# Interface edits in a nanobody designed against the sulfurtransferase GlpE

The starting design is a 116-residue nanobody (VHH) modelled against the thiosulfate sulfurtransferase GlpE from Psychromonas, where it lies across a helix and the neighboring loops. All structures are predicted, and each outcome comes from comparing computed interfaces, not from measurement.

Target sequence: MSTFKLIEIAETKQRLQSEEAILVDTRDQQSFAADHVKGAFNLNNDTLKEFVDAVEFETPVFVVCYHGNSSKGVAQYLAEQGYEDTYSVEGGMTLWRELFPVESEAKL

Starting design: QLQLVESGGGLVQAGGSLRLSCTASGSTGWMGWFRQGPGKEREFVAYILVDIGFTYYADSVKGRFTISRDNAKNTLYLQMNSLKSEDTAVYYCAASSGSSFDPNVWGKGTRVTVSS

Modelled complex:
């Protein structure tokens, strides 16, 4: 049956640069505004319908959260909705921001 | 500010059952359980995407544990059956504030001890 795969941060970054794919960030809006990967979609209960309406099932979807645990369930949910190529990003944004540049929407 | 209160921990013999409860003081989009056994790191157990009703379990508890929620009471339950000594841990309720699918609020924990 449909299920997600695990993926490491470096490979996720490479595929986002080389494919038409989308990174989904499940963190709260304040944490997303403070730092996030360029082009990431902040997925939550308020934006889920917009995501499903706009993103085709064939698009690879990488799911990131704080630490890599809750993203597994969100990735599985999306796979069960019909997304054909879904991943949970190991290490979450906690690790990503230590390895690679991130963007901020808020000035402190 | 969202607060979480766990209850239901205790001592139980292997093969037995126990039900944990966690009451949230406000709205949350995500509720779940983590646990920390002696000398181990905190690990994911199970969670629910609240409005959608989607549940997800760690492989180690699939088929033995059931997560559920009473929306009217803002209360999350973890029914633990066929308990094993390796299930011994402090169980922490976790939740998101607002509509997020990632937890950022934690309870104080409730201890579960499974005797052989």
């Amino acid at each position: 049956m449909s299920t997600f795969k695990l993926i490491e941060i470096a490979e996720t970054k490479q595929r986002l640069q080389s494919e038409e794919a989308i990174l989904v960030d499940t963190r709260d809006q304040q944490s997303f505004a403070a730092d996030h990967v360029k082009g990431a979609f902040n997925l939550n209960n308020d934006t889920l319908k917009e995501f499903v309406d706009a993103v085709e099932f064939e698009t690879p979807v990488f799911v990131v959260c704080y630490h890599g645990n809750s993203s597994k369930g969100v990735a599985q949910y999306l796979a069960e909705q019909g997304y054909e190529d879904t991943y949970s990003v190991e290490g979450g944004m906690t690790l990503w921001r230590e390895l690679f540049p991130v963007e901020s929407e808020a000035k402190l | 500010q969202l607060q979480l209160v766990e209850s239901g921990g205790g001592l139980v013999q292997a093969g037995g059952s126990l039900r944990l409860s966690c009451t949230a003081s406000g709205s949350t989009g995500w509720m779940g359980w983590f646990r920390q056994g002696p000398g181990k790191e905190r690990e994911f157990v199970a969670y629910i995407l609240v409005d959608i009703g989607f549940t997800y379990y760690a492989d180690s508890v699939k088929g033995r544990f059931t997560i559920s929620r009473d929306n009217a009471k803002n209360t999350l339950y973890l029914q633990m059956n066929s308990l094993k000594s390796e299930d011994t841990a402090v169980y922490y309720c976790a939740a998101s504030s607002g509509s997020s699918f990632d937890p950022n609020v934690w309870g104080k924990g409730t201890r579960v001890t499974v005797s052989s």

Numbering is sequential along each chain, not by an antibody scheme. Target residues are marked as such, and all others belong to the binder.

Tyr47, Ile52, Phe54 and Tyr56 cover the helix bearing target Gly73, Gln76 and Tyr77, while Asp51 hydrogen-bonds to target Asn45. The CDR3 loop, from Ser99 to Asp102, lies against the loops around target Thr26, Asn45 and Tyr66. Each mutant is built on and compared with the baseline, the best design so far, which is initially this one.

## The CDR3 loop

Taken together, D51E+I52S+F101L+N104D appears to strongly disfavor binding in the prediction. In the baseline, Phe101 rests against target Leu43, Asn44, Asn45 and Val74, and Ile52 against target Leu48 and Tyr77. Shrinking both may remove hydrophobic packing, but the mutant cannot be placed reliably, and the other edits may contribute.

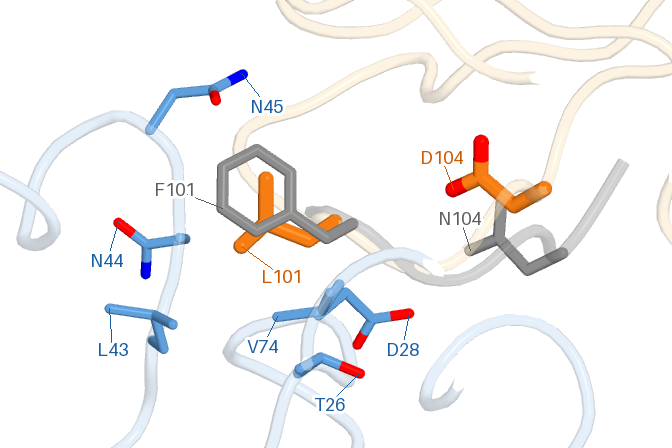
F101L and N104D, with old side chains in gray, new ones in orange, and target residues including Asp28, Leu43 and Val74 in blue. These views use one predicted model apiece and draw its polar contacts as dashes; the text goes by what most predictions agree on, which may be fewer bonds.

Computed against the baseline, S100E+D102Y is strongly negative for binding. Ser100 originally hydrogen-bonds to the backbone of target Thr26 and Asp28, and Asp102 to target Ser70 and the backbone of target Tyr66. No dependable pose emerges, perhaps because these close polar contacts leave little room for larger side chains.

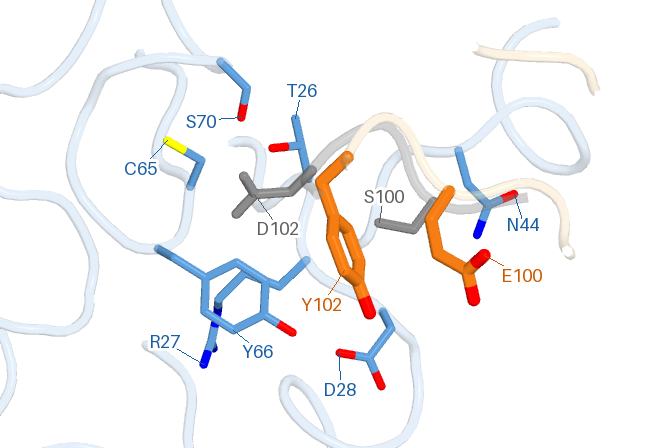
S100E and D102Y near target Thr26, Asp28, Tyr66 and Ser70.

Relative to the baseline, S99N+F101V sharply lowers predicted affinity. Ser99 normally pairs its backbone with that of target Asn45 and hydrogen-bonds to target Asp46. The new contacts are uncertain, although valine is probably too short to fill the space occupied by Phe101.

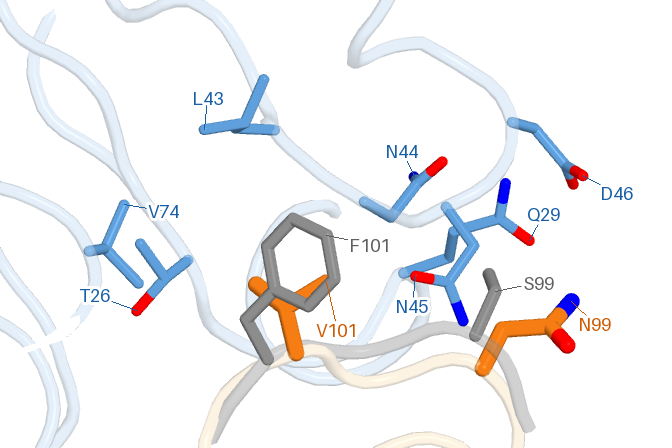
S99N and F101V near target Leu43, Asn45, Asp46 and Val74.

## The helix face and adjoining loops

Carrying F54G+P103Q, the nanobody is expected to bind far more weakly than the baseline. Glycine removes a ring that spans target Gly73, Gln76, Tyr77 and Glu80. Pro103 only grazes the target but may stiffen CDR3, so either edit could explain why the mutant finds no convincing placement.

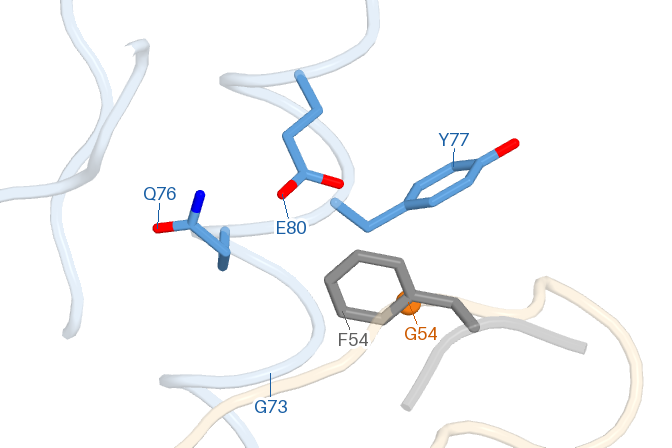
F54G beside target Gly73, Gln76, Tyr77 and Glu80.

In the model, Y47N+Y56P seems highly unfavorable to binding. Tyr47 hydrogen-bonds to the target helix backbone in the baseline, and Tyr56 contacts target Phe4, Lys72, Gly73 and Gln76. The mutant's pose is unresolved, but both rings are gone, and proline may also distort the binder's strand.

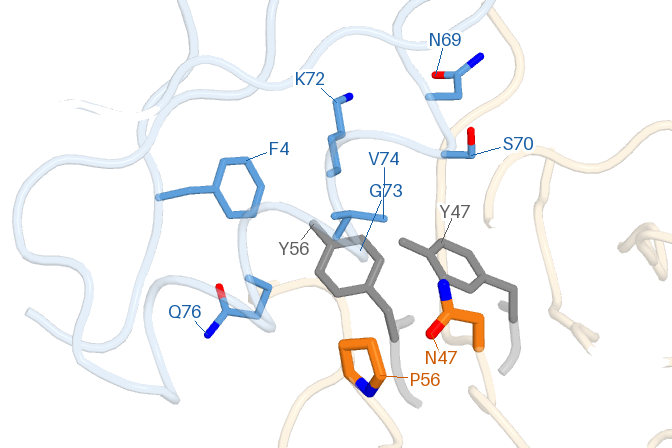
Y47N and Y56P near target Phe4, Ser70, Gly73 and Gln76.

Taken as a pair, I52W+S99T is predicted to disfavor binding. Trp52 retains the isoleucine's contacts and adds target Asn45, but Thr99 lacks the hydrogen bond to target Asp46. Neighboring Ser100 also loses its bonds to the target backbone, suggesting that the added bulk displaces CDR3.

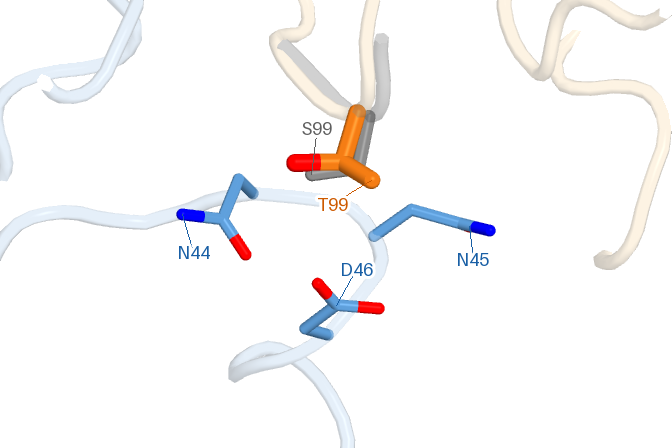
S99T beside target Asn44, Asn45 and Asp46.

The computed outcome of F101Y+D102N against the baseline is negative for binding. The edits add a hydroxyl to the ring near target Leu43 and Val74, and neutralize the carboxylate that bonds to target Tyr66 and Ser70. Either could be costly, and the pose is too uncertain to distinguish them.

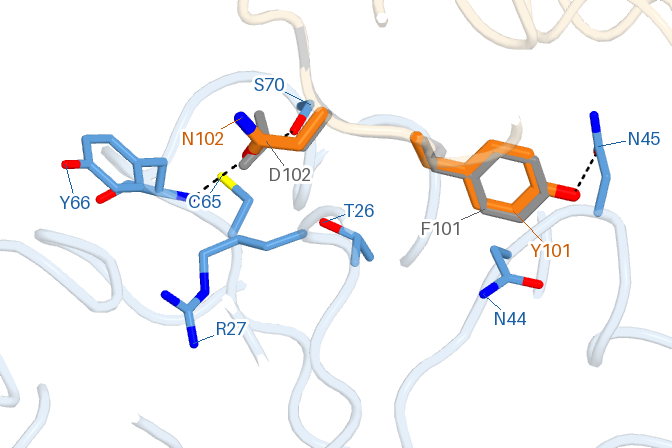
F101Y and D102N near target Thr26, Asn45, Tyr66 and Ser70.

Against the baseline, W30Y+D102H greatly lowers modelled affinity. Trp30 and Asp102 both originally contact target Ser70, and their replacements cannot be located with confidence. Tyrosine, asparagine and histidine at position 102 all accompany losses, which suggests a need for the small acid, although none is tested alone.

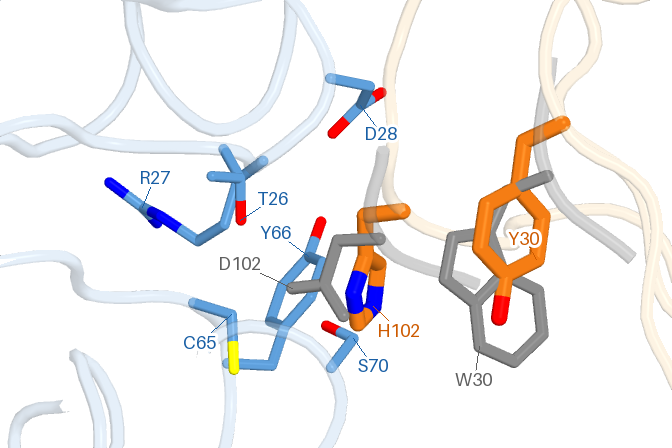
W30Y and D102H near target Arg27, Cys65, Tyr66 and Ser70.

With Y47K+L49M+F54R+Y56T, the nanobody is predicted to be a much weaker binder than the baseline. The aromatic side chains around target Gly73 give way to charged or small polar ones, and no reliable complex results. A helical glycine exposes a flat patch of backbone, which rings plausibly cover better.

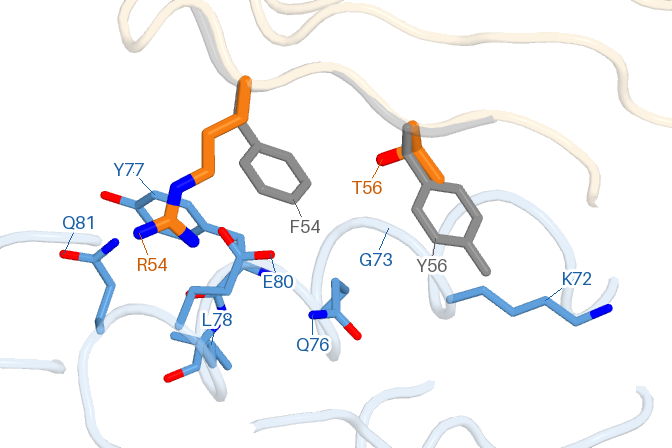
F54R and Y56T, laid onto the earlier design's pose, near target Gly73, Gln76, Tyr77 and Glu80.

Placed in the baseline, I52S+S100G seems inconsequential for predicted binding, and it is not retained. Ser52 only brushes target Tyr77, and Gly100 gives up the serine's hydrogen bonds. Leu49 now packs against target Tyr77 and may compensate, but the contacts do not explain why the lost bonds cost so little.

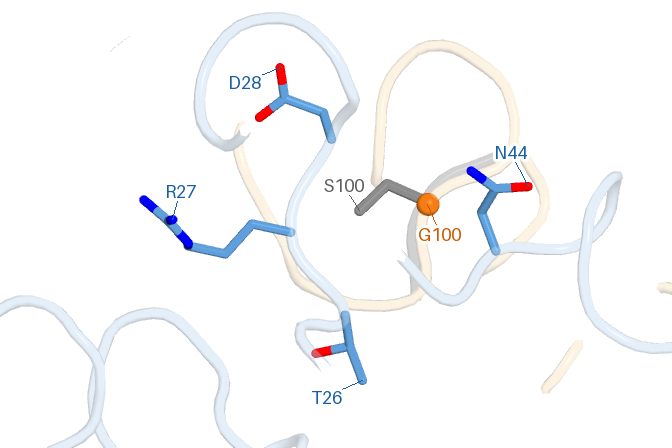
S100G beside target Thr26, Arg27, Asp28 and Asn44.

## The center and rim of the site

Taken together, Y56F+F101W appears to favor binding in the prediction. Phe56 keeps the tyrosine's contacts, while Trp101 preserves the backbone bond to target Thr26 and extends to target Leu48 and Tyr77. Ile52, Phe54 and Ser99 give up some packing. Fuller occupation of a hydrophobic site by the indole is the likely, though unisolated, cause. Both edits enter the baseline.

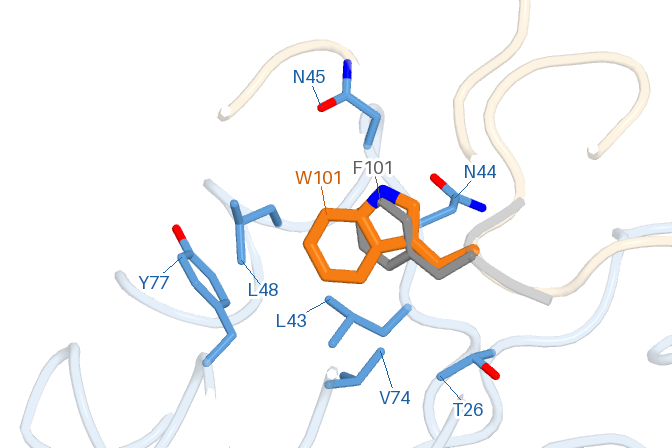
F101W among target Leu43, Leu48, Val74 and Tyr77.

Computed against this new baseline, Y47N+N104R is positive for binding. Asn47 abandons the tyrosine's helix contacts. However, where Asn104 scarcely reaches target Asp28, Arg104 forms a salt bridge with it and also packs against and hydrogen-bonds to target Tyr66. These gains plausibly outweigh the lost ring, and both edits are carried forward.

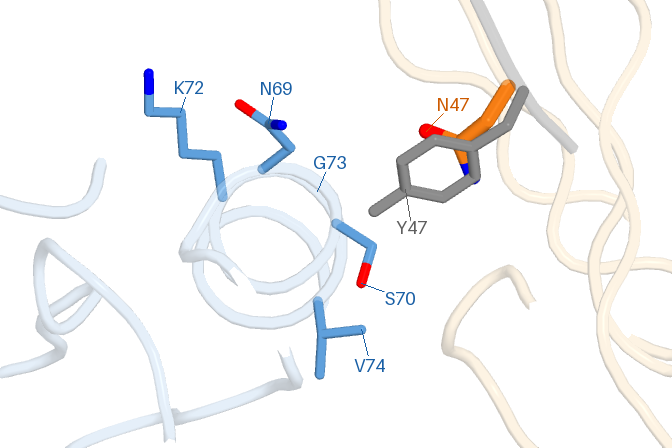
Y47N beside target Ser70, Gly73 and Val74.

Relative to the updated baseline, F56Y+S100G sharply lowers predicted affinity. It restores a hydroxyl to the ring near target Gly73 and removes the one that bonds to target Thr26 and Asp28, leaving no trustworthy pose. Both residues are tolerated in earlier designs, so the effect seems to depend on context. Perhaps Ser100 matters more without Tyr47.

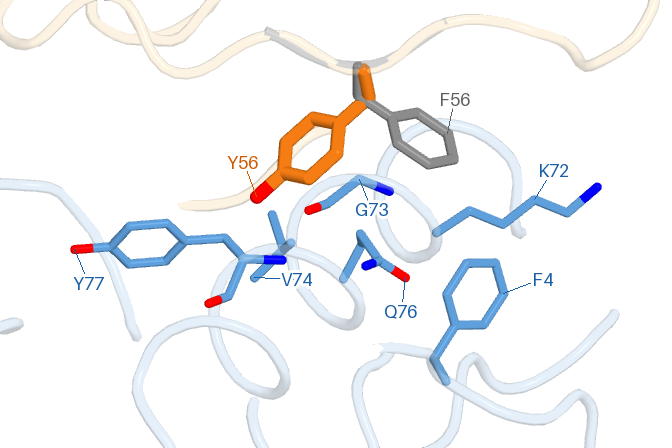
F56Y, laid onto the earlier design's pose, near target Phe4, Lys72, Gly73 and Gln76.

## The CDR2 region and its neighbors

Carrying D51N+F54W, the nanobody is expected to bind more weakly than the baseline. Asn51 still touches target Asn45 but no longer hydrogen-bonds to it. Trp54 adds packing at target Gly73 and a hydrogen bond to target Glu80. The acid at position 51 may be worth more than these additions, or the larger ring may fit less comfortably.

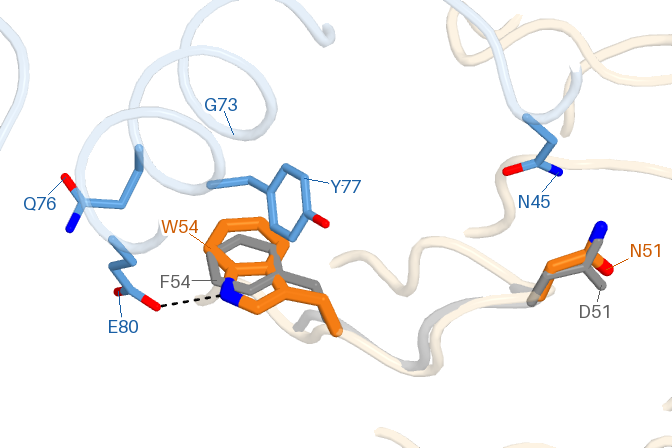
D51N and F54W near target Asn45, Gly73, Tyr77 and Glu80.

When modelled in the baseline, D51F+F56S seems highly unfavorable to binding. Phe51 lies against target Asn45 without a hydrogen bond. Ser56 makes only glancing contact with target Gly73, leaving the ring's other partners, target Phe4, Lys72 and Gln76, out of reach. Both losses may contribute.

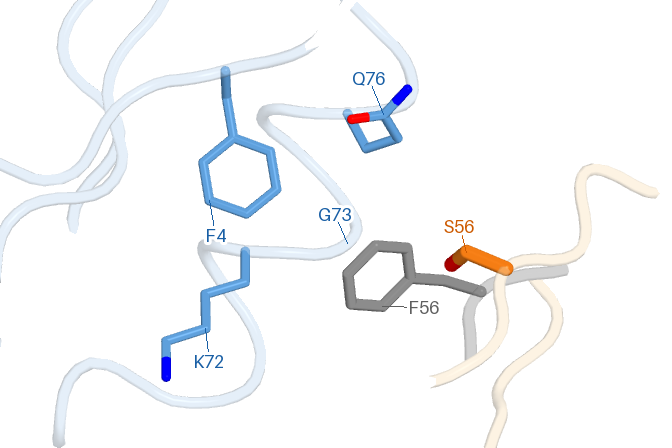
F56S beside target Phe4, Lys72, Gly73 and Gln76.

As a pair, F56W+W101S is predicted to strongly disfavor binding. Serine cannot replace the indole's packing against target Leu43, Leu48, Val74 and Tyr77. An emptied hydrophobic site is the simplest interpretation, but with the pose undetermined, crowding by Trp56 cannot be excluded.

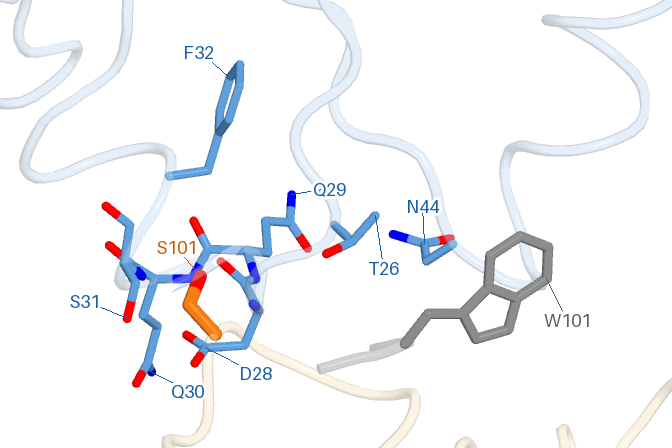
W101S, laid onto the earlier design's pose, near target Thr26, Asp28 and Asn44.

The computed outcome of I52F+F56H against the baseline is strongly negative for binding. Phe52 contacts target Leu48 instead of target Tyr77. His56 stays on target Gly73 and Gln76 but loses target Phe4 and Lys72, suggesting that a smaller, more polar ring covers this patch inadequately.

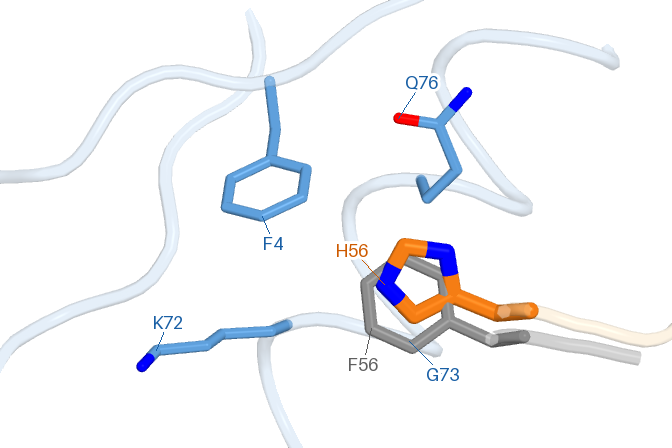
F56H beside target Phe4, Lys72, Gly73 and Gln76.

Relative to the baseline, W30S+N47Y+D51E+F56Y raises predicted affinity. Ser30 loses the tryptophan's contact with target Ser70, while the restored Tyr47 packs against target Ser70, Gly73 and Val74. Glu51 keeps the hydrogen bond to target Asn45, and Tyr56 matches the phenylalanine's contacts. Regaining the ring at position 47 alongside Arg104 may explain the gain, although CDR3 contacts also shift and no edit is isolated. All four enter the baseline.

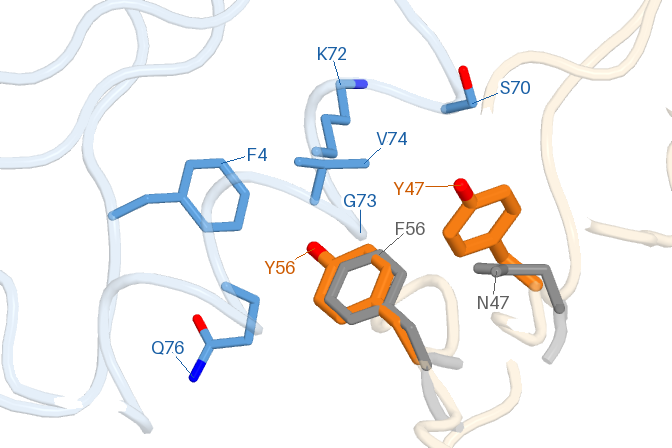
N47Y and F56Y near target Phe4, Ser70, Gly73 and Val74.

With L49N+Y56T, the nanobody is predicted to be a much weaker binder than this baseline. Asn49 trades packing against target Tyr77 for a hydrogen bond to target Asn45. Thr56 bonds to the backbone of target Gly73 but loses target Phe4 and Lys72. Phe34 and Phe44 gain helix contacts as Tyr47, Ile52 and Phe54 lose some, and the new bonds apparently do not repay the disrupted packing.

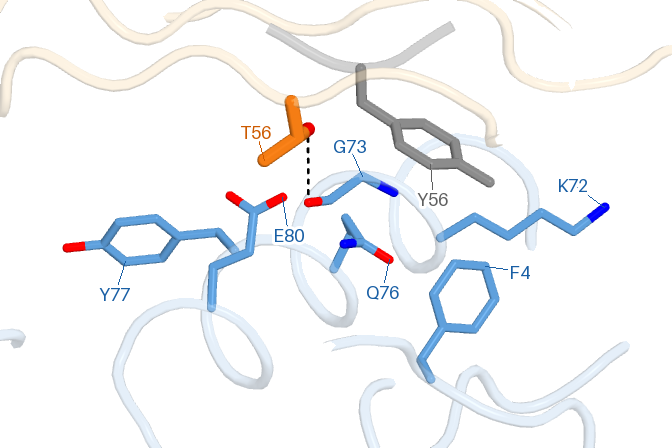
Y56T near target Phe4, Lys72, Gly73, Gln76 and Tyr77.

## The whole interface

The best design overall is the W30S+N47Y+D51E+F56Y mutant. Because positions 47 and 56 revert to tyrosine, it differs from the start by W30S+D51E+F101W+N104R. Its interface is modelled with confidence, and its predicted binding is far better than that of the starting design.

Final design: QLQLVESGGGLVQAGGSLRLSCTASGSTGSMGWFRQGPGKEREFVAYILVEIGFTYYADSVKGRFTISRDNAKNTLYLQMNSLKSEDTAVYYCAASSGSSWDPRVWGKGTRVTVSS

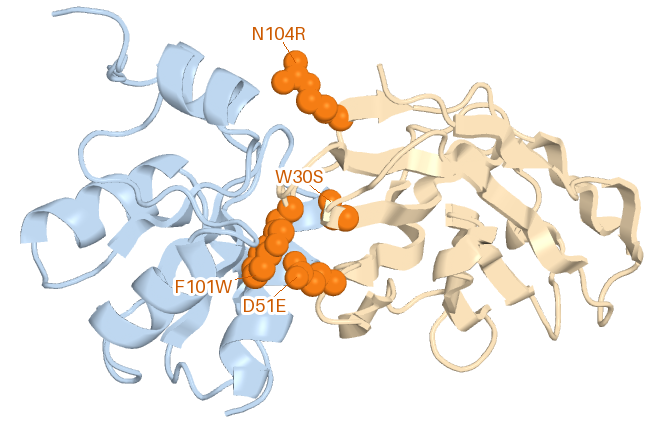
The final complex, with the target in pale blue, the binder in pale orange and side chains that differ from the start as orange spheres.

The predictions favor a large aromatic side chain at position 101, preferably tryptophan, against target Leu43, Leu48, Val74 and Tyr77. Around it they favor compact polar residues that bond to the target loops, namely Ser99, Ser100 and Asp102, with Arg104 reaching target Asp28. Ser100 is dispensable in one background but may not be in another.

Along the target helix, they favor phenylalanine or tyrosine at position 56, phenylalanine at 54 and hydrophobic cover for target Tyr77 from Leu49 or Ile52. Tyr47 appears useful but not essential, Trp30 can be given up, and either acid at position 51 can bond to target Asn45. The predictions argue against shrinking position 101, replacing Asp102, or exchanging the rings at 54 and 56 for small or polar side chains. Since every mutant combines edits, these preferences are inferences from recurring patterns.